A surface that sets charged helical side chains beside loops rich in proline and aromatic rings asks a binder to pair charges and cover nonpolar patches at once. The target presenting this site was an NADP-dependent oxidoreductase domain-containing protein from leotiomyceta, possibly a single domain of it. All structures and outcomes here were predicted by computation rather than measured.

Target sequence: MPTIQGKEVGPIGLGLMGFTWRANPCSQEQAFETMRAALANGCNFWNGGEFYGPPEYNSLVLLERYFEKYPEDADKVLISIKGGINPKTYMSDASPENTRRSLDDSIAQLKGRKKLDLFEFGRRDQNVPMEETFKLIQEEYINTGKLGGISLSEVRAETIHEAVKYVKVEAVEVELSL

The binder was an antibody Fv, with its heavy (HC) and light (LC) chains each numbered sequentially. Residues without a chain label belong to the target.

Starting design: VH: EVKLEESGGGLVQPGGSMKLSCAASGFDFKRYYMDWVRQSPEKGLEWVAEIDTKSFKYAIHYAESVKGRFTVSRDDSKSSVYLQMNSLRAEDTGIYYCSGLYGAYWGQGTLVTVSA VL: QVVLTQSPGIMSASPGEKVTITCSASSSDGAMYWFQQKPGTSPKLWIYSATMLASGVPARFRGSGSGTSYSLTISRMEAEDAATYYCQQTTVTSATFGGGTKLEIK

This is the structural model for those sequences.
Amino acid sequence: MPTIQGKEVGPIGLGLMGFTWRANPCSQEQAFETMRAALANGCNFWNGGEFYGPPEYNSLVLLERYFEKYPEDADKVLISIKGGINPKTYMSDASPENTRRSLDDSIAQLKGRKKLDLFEFGRRDQNVPMEETFKLIQEEYINTGKLGGISLSEVRAETIHEAVKYVKVEAVEVELSL
Amino acid sequence: EVKLEESGGGLVQPGGSMKLSCAASGFDFKRYYMDWVRQSPEKGLEWVAEIDTKSFKYAIHYAESVKGRFTVSRDDSKSSVYLQMNSLRAEDTGIYYCSGLYGAYWGQGTLVTVSA
Amino acid sequence: QVVLTQSPGIMSASPGEKVTITCSASSSDGAMYWFQQKPGTSPKLWIYSATMLASGVPARFRGSGSGTSYSLTISRMEAEDAATYYCQQTTVTSATFGGGTKLEIK
């Protein structure tokens, strides 16, 4: 069984986007039932996003409430949270300021009920050197224990090879479409 | 429950000054940039100013129409944002809203009337 | 300064009609937002990031577009959709509203 951050992970993860980022989301109770069932069946890698939903009900809000109700599950689940998006433009923004904002806000929204295991990056911000951003994350968040590591989403192999020079990359997410 | 409540509006003569306040509750105010937006029948909605968080060094941006005359500020300990308006003109007349949480929440507005 | 041009300025639609409101921006540097406002109330965030519906917005609403050309579409007009709709483009340093589109029910 593969491991991430020392935790065994099942072959299938759970995407949280559909619980919060839609016009008529299911009830929170229904979302929790689905999340509990997924965990009971070995689906313990959960992917969300800082902006998957409005500020009052996004992936982080859902997770905080879930782990408030089911604190025993916090040690069983790995979470990967997509961030690094500028909240004004909704574009990738790897500047030091937005990187810190995104990480600090994501960690703060969990209210200590669950450690942020992975911070997920998608499309590269070509205006900021990858070295600068990933060294910041490694030094200020991973080395200090605030963050477990990063994951990468929809990136080219050369981006992965470069990233591993500066930061602990724990997972890579790719789109499966037919 | 998230609440934003503006105050401080009223009648003022051209060239005068006025300070608006916006009190916030029900969310972690210090984590969000805040905006002032005004509305008049002639112009509809018009963004006025924003002030960012401590992480962004409280960066401030103004609409060109108010730059040099208006000053935005915030006090995270009081969960409040302020708009100091100087050298007021008739075209500054309108309902002034504060807005937060990426535009998701707006106050009820406070009316500012600039008239001789 | 960014200029947003909304079209039309005012329109009417019968229940069940498809409605399209457009917003053209002078710059492609920002994200597009839409707000709904009814008389005597504050604006409500309706669509953010061009395509994402805000909380509580009915699924008959759709946002689309990119670059400098954006639209808000209602697949089937309902009476409660009568309101004024404003587009807004937000950059790192600025925000600009369009002039608004007043949508009336026939």

With HC Tyr33Gln + HC Asp52Gln, predicted affinity decreased relative to the start. HC Tyr33 had lain against target Lys88 while HC Asp52 paired with its charge. HC Gln33 only grazed the lysine and HC Gln52 found no lasting partner, so either loss could have been responsible.

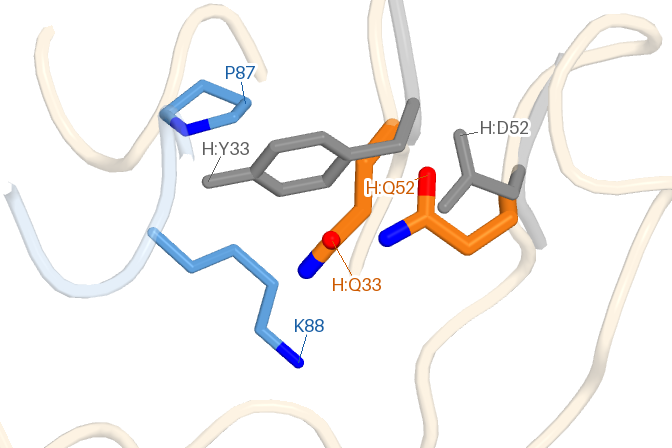
HC Tyr33Gln + HC Asp52Gln near target Pro87 and Lys88, with old side chains gray, new ones orange and target residues blue. Each close-up shows one of several predicted models, with close polar atoms joined by dashes; some don't hold up in repeat predictions, and the text doesn't count them.

HC Phe56Arg made the modelled interface deteriorate sharply. The CDR-H2 phenylalanine had rested on helical Glu97, Asn98 and Arg101, and the variant could not be placed reliably. Losing the ring and bringing a positive charge near Arg101 were both plausible causes.

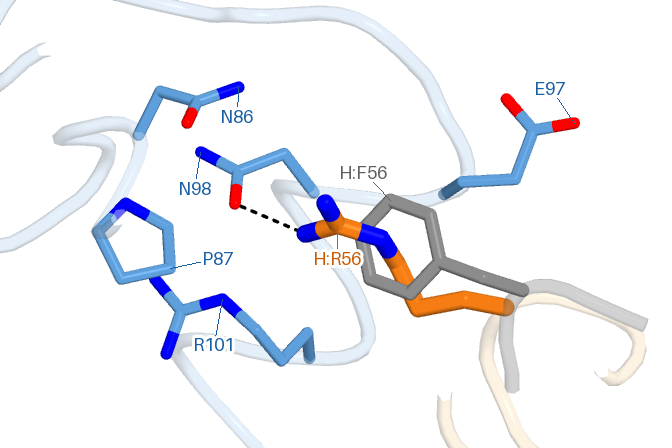
HC Phe56Arg with target Glu97, Asn98 and Arg101.

The framework mutation LC Tyr48Leu increased predicted affinity and gave a new running best. The tyrosine had hydrogen-bonded to Trp21 and leaned on Tyr90, whereas leucine only brushed Pro54, Pro55 and Tyr90. However, LC Met52 gained contact with Gly53, Pro54 and Tyr90, suggesting that the smaller residue let its neighbour settle against the target.

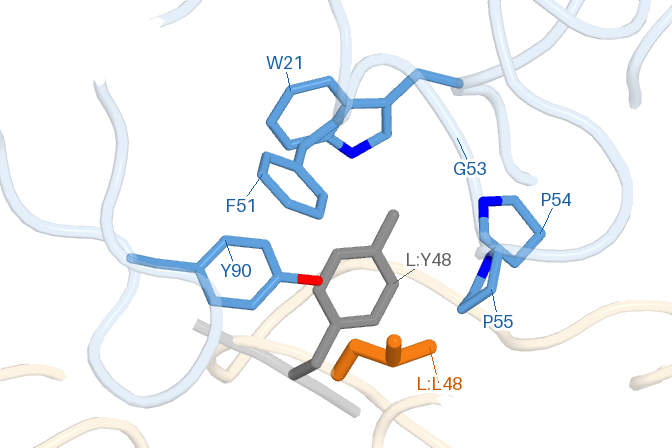
LC Tyr48Leu among target Trp21, Pro54, Pro55 and Tyr90.

HC Ser55Asn + LC Ala31Thr + LC Ala50Met + LC Leu53Phe improved the modelled interface, and all four were carried forward. HC Asn55 and LC Thr31 added hydrogen bonds to the backbones of Glu97 and Thr89, respectively. LC Phe53 reached Arg22 as well as the Ala23 that leucine had touched, while LC Met50 made no persistent contact. The new bonds and broader packing may have helped, but no mutation was isolated.

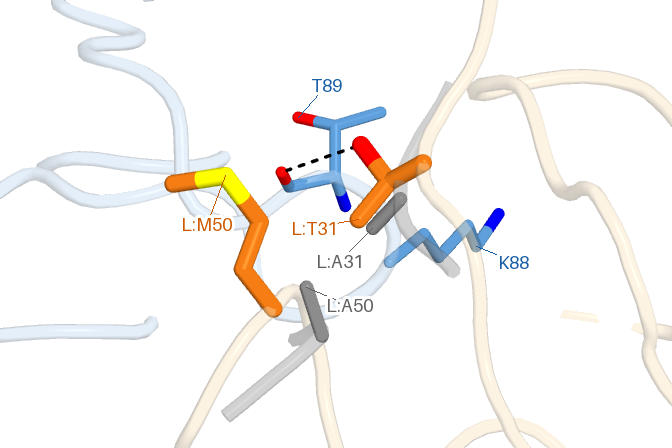
LC Ala31Thr + LC Ala50Met with target Lys88 and Thr89.

For HC Tyr32Phe + HC Leu101Gly, predicted affinity increased, and the variant became the running best. HC Phe32 settled on Pro55, where the tyrosine had made no steady contact, and the glycine gave up most of leucine's contact with that proline. HC Tyr33 also gained Pro87, although HC Asn55 lost its bond to Glu97. Removing the leucine perhaps made room for a ring against the proline, a commonly favorable pairing.

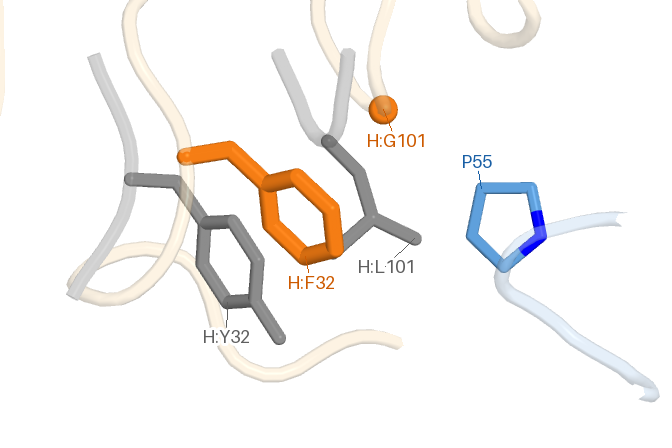
HC Tyr32Phe + HC Leu101Gly around target Pro55.

Under HC Arg31His + LC Thr90Lys, the modelled interface deteriorated. HC Arg31 had formed a salt bridge with Asp105 and lain along Gln109, but histidine engaged only Asp105, hydrogen-bonding to it. LC Lys90 still touched Lys88, putting like charges together. Either mutation could have worsened the electrostatic match.

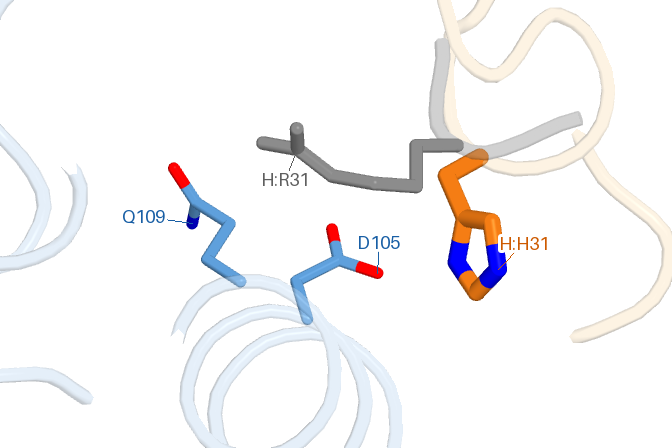
HC Arg31His beside target Asp105 and Gln109.

HC Arg31Tyr + LC Phe53Trp produced a large decrease in predicted affinity. The tyrosine covered Asp104, Asp105 and Ala108 but offered this acidic patch no countercharge. LC Phe53, which by now rested on Trp21, gave way to a tryptophan lying against Arg22 and Ala23, and HC Phe32 lost Pro55. The missing salt bridge was probably only part of the cost.

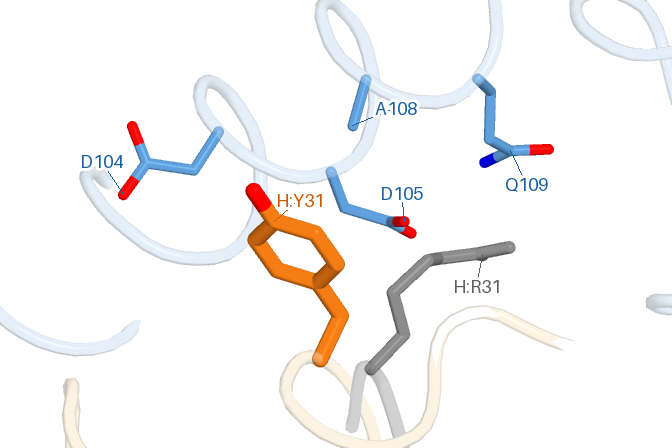
HC Arg31Tyr with target Asp104, Asp105, Ala108 and Gln109.

When HC Tyr102Phe + HC Tyr105Asp was introduced into CDR-H3, predicted affinity decreased. HC Phe102 kept Phe51 and Pro87 and added Pro55, but HC Asp105 lost the tyrosine's hydrogen bond to Glu56. An acid in place of the partner of a glutamate seemed the likelier liability, though HC Phe32 also left Pro55.

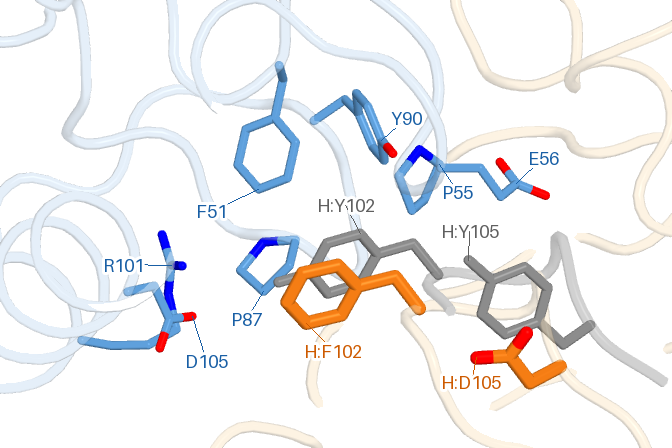
HC Tyr102Phe + HC Tyr105Asp with target Phe51, Pro55, Glu56 and Pro87.

The variant HC Tyr102Arg + LC Thr31Ala + LC Met32Ile + LC Phe53Leu caused the modelled interface to deteriorate. HC Arg102 retained the tyrosine's packing partners and hydrogen-bonded to Tyr90. Against that, LC Ala31 lost the bond to the Thr89 backbone, LC Leu53 touched Ala23 instead of Trp21, and HC Tyr105 released Glu56. LC residue 32 had no steady target contact in either form. The losses apparently outweighed the gains.

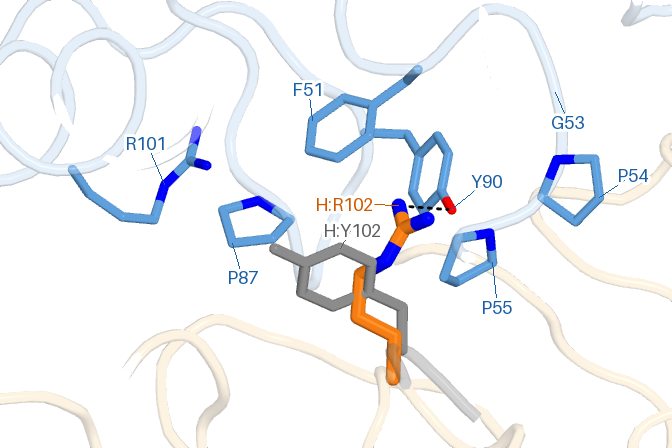
HC Tyr102Arg among target Phe51, Pro55, Pro87 and Tyr90.

HC Tyr33Phe left predicted affinity essentially unchanged and was not adopted. Both rings lay against Pro87 and Lys88, which implied that the hydroxyl contributed little.

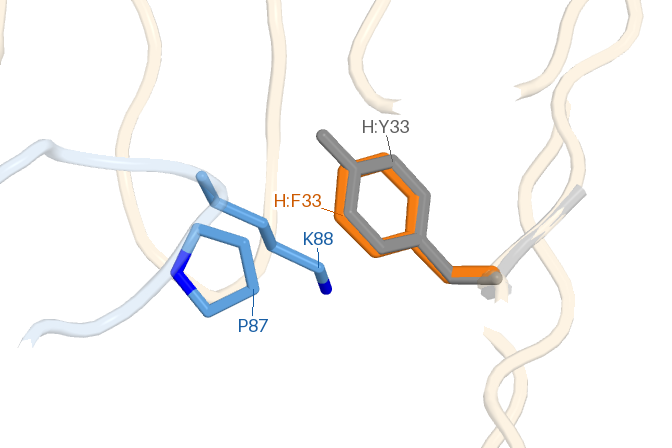
HC Tyr33Phe beside target Pro87 and Lys88.

With HC Asn55Ser + HC Tyr105Phe + LC Leu48Phe + LC Thr90Ser, the modelled interface deteriorated. In the running best, HC Asn55 touched Arg101 and hydrogen-bonded to Asp104, and serine kept only the former contact. HC Phe105 lacked the hydroxyl that had bonded to Glu56. LC Phe48 added contact with Pro54, while LC Ser90 loosened its hold on Lys88. The lost bonds to carboxylates offered a reasonable, though unproven, explanation.

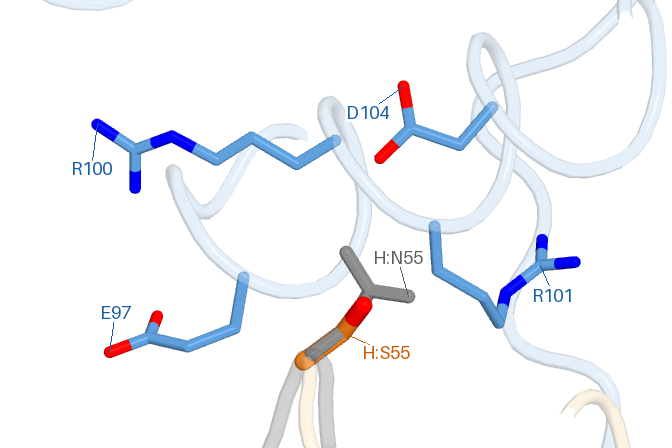
HC Asn55Ser near target Glu97, Arg100, Arg101 and Asp104.

HC Arg31Lys + HC Tyr33Phe + HC Asp52Ser + LC Phe53Val decreased predicted affinity, and the binder shifted on the target. HC Lys31 met Pro55 instead of Asp105, HC Ser52 could not replace the salt bridge to Lys88, and HC Phe33 kept only Pro87. LC Val53 lost Trp21, and HC Phe56 slipped off Glu97 and Asn98. Since HC Tyr33Phe alone had been neutral, the other mutations or their combination were probably responsible.

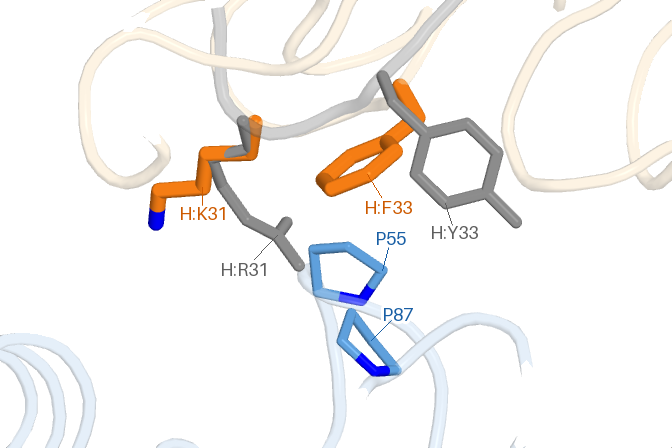
HC Arg31Lys + HC Tyr33Phe with target Pro55 and Pro87, the old binder laid onto the new pose.

After HC Glu50Asp + LC Thr90Ser, the modelled interface held about level, and the running best stood. The shorter acid still formed a salt bridge with Lys88, while serine only skimmed the lysine that threonine had pressed against. Some packing there appeared dispensable as long as the charge pairing survived.

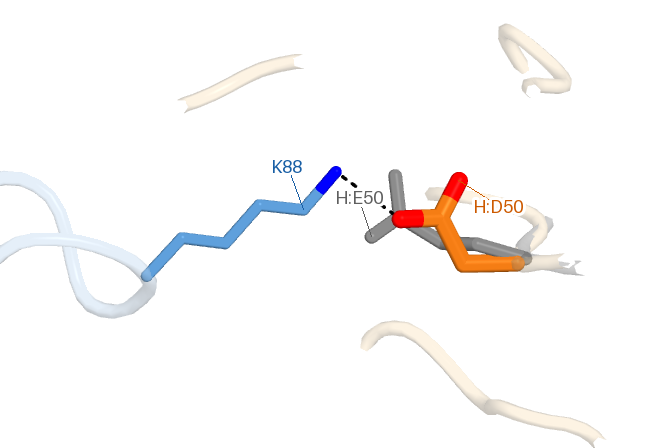
HC Glu50Asp beside target Lys88.

HC Tyr33Ile decreased predicted affinity steeply. No dependable pose emerged to show what replaced the tyrosine's contacts with Pro87 and Lys88. Given that phenylalanine had been tolerated and the glutamine-containing variant had fared worse, the position seemed to need a flat aromatic ring rather than hydrophobicity alone.

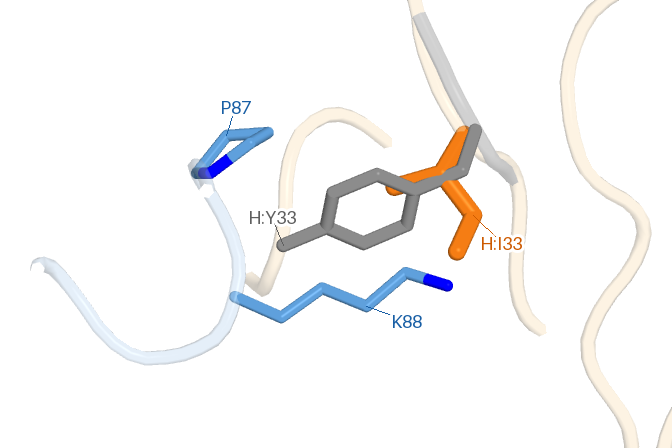
HC Tyr33Ile with target Pro87 and Lys88, the variant laid onto the earlier design's pose.

On its own, HC Arg31Lys made the modelled interface deteriorate. Despite keeping the charge, lysine scarcely reached Asp105 and lost both the salt bridge and Gln109. HC Asn55 also traded Arg101 and Asp104 for the Glu97 backbone. Arginine's length and broad guanidinium group probably mattered, consistent with the histidine and tyrosine variants.

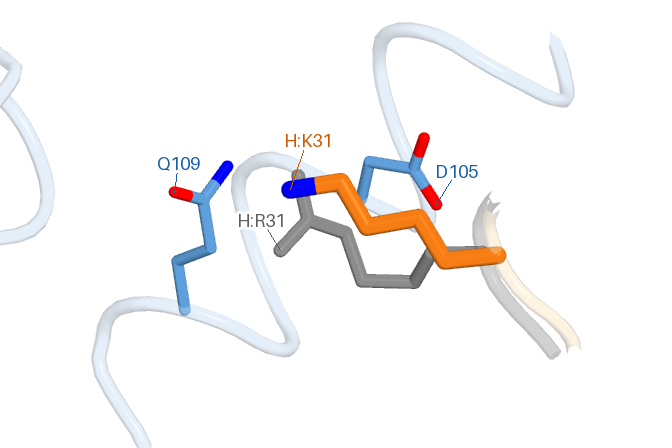
HC Arg31Lys beside target Asp105 and Gln109.

The best design overall carried HC Tyr32Phe + HC Ser55Asn + HC Leu101Gly + LC Ala31Thr + LC Tyr48Leu + LC Ala50Met + LC Leu53Phe. Its interface was modelled with confidence and had improved greatly over the start.

Final design: VH: EVKLEESGGGLVQPGGSMKLSCAASGFDFKRFYMDWVRQSPEKGLEWVAEIDTKNFKYAIHYAESVKGRFTVSRDDSKSSVYLQMNSLRAEDTGIYYCSGGYGAYWGQGTLVTVSA VL: QVVLTQSPGIMSASPGEKVTITCSASSSDGTMYWFQQKPGTSPKLWILSMTMFASGVPARFRGSGSGTSYSLTISRMEAEDAATYYCQQTTVTSATFGGGTKLEIK

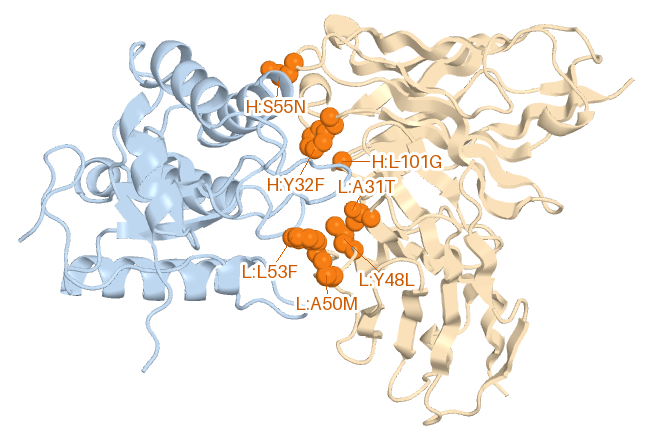
The final complex, with the target pale blue, the binder pale orange and side chains that differ from the start as orange spheres.

Taken together, the predictions favored a binder that surrounded target Lys88 with acids at HC 50 and HC 52 and an aromatic ring at HC 33. Glutamate or aspartate served at HC 50, and tyrosine or phenylalanine at HC 33. Along the helical face, they favored arginine at HC 31 for Asp105 and phenylalanine at HC 56 against Glu97, Asn98 and Arg101. Beside Tyr90, leucine was preferred to tyrosine at LC 48.

On the weaker evidence of combined mutations, they also favored hydrogen bonds from HC Asn55 to Asp104, HC Tyr105 to Glu56 and LC Thr31 to the Thr89 backbone, along with LC Phe53 on Trp21 and HC Phe32 on Pro55, accompanied by HC Gly101. The changes to avoid, by these predictions, were removing the ring at HC 33 or HC 56, giving up polar partners for Lys88 or the target's carboxylates, and replacing HC Arg31, even with lysine.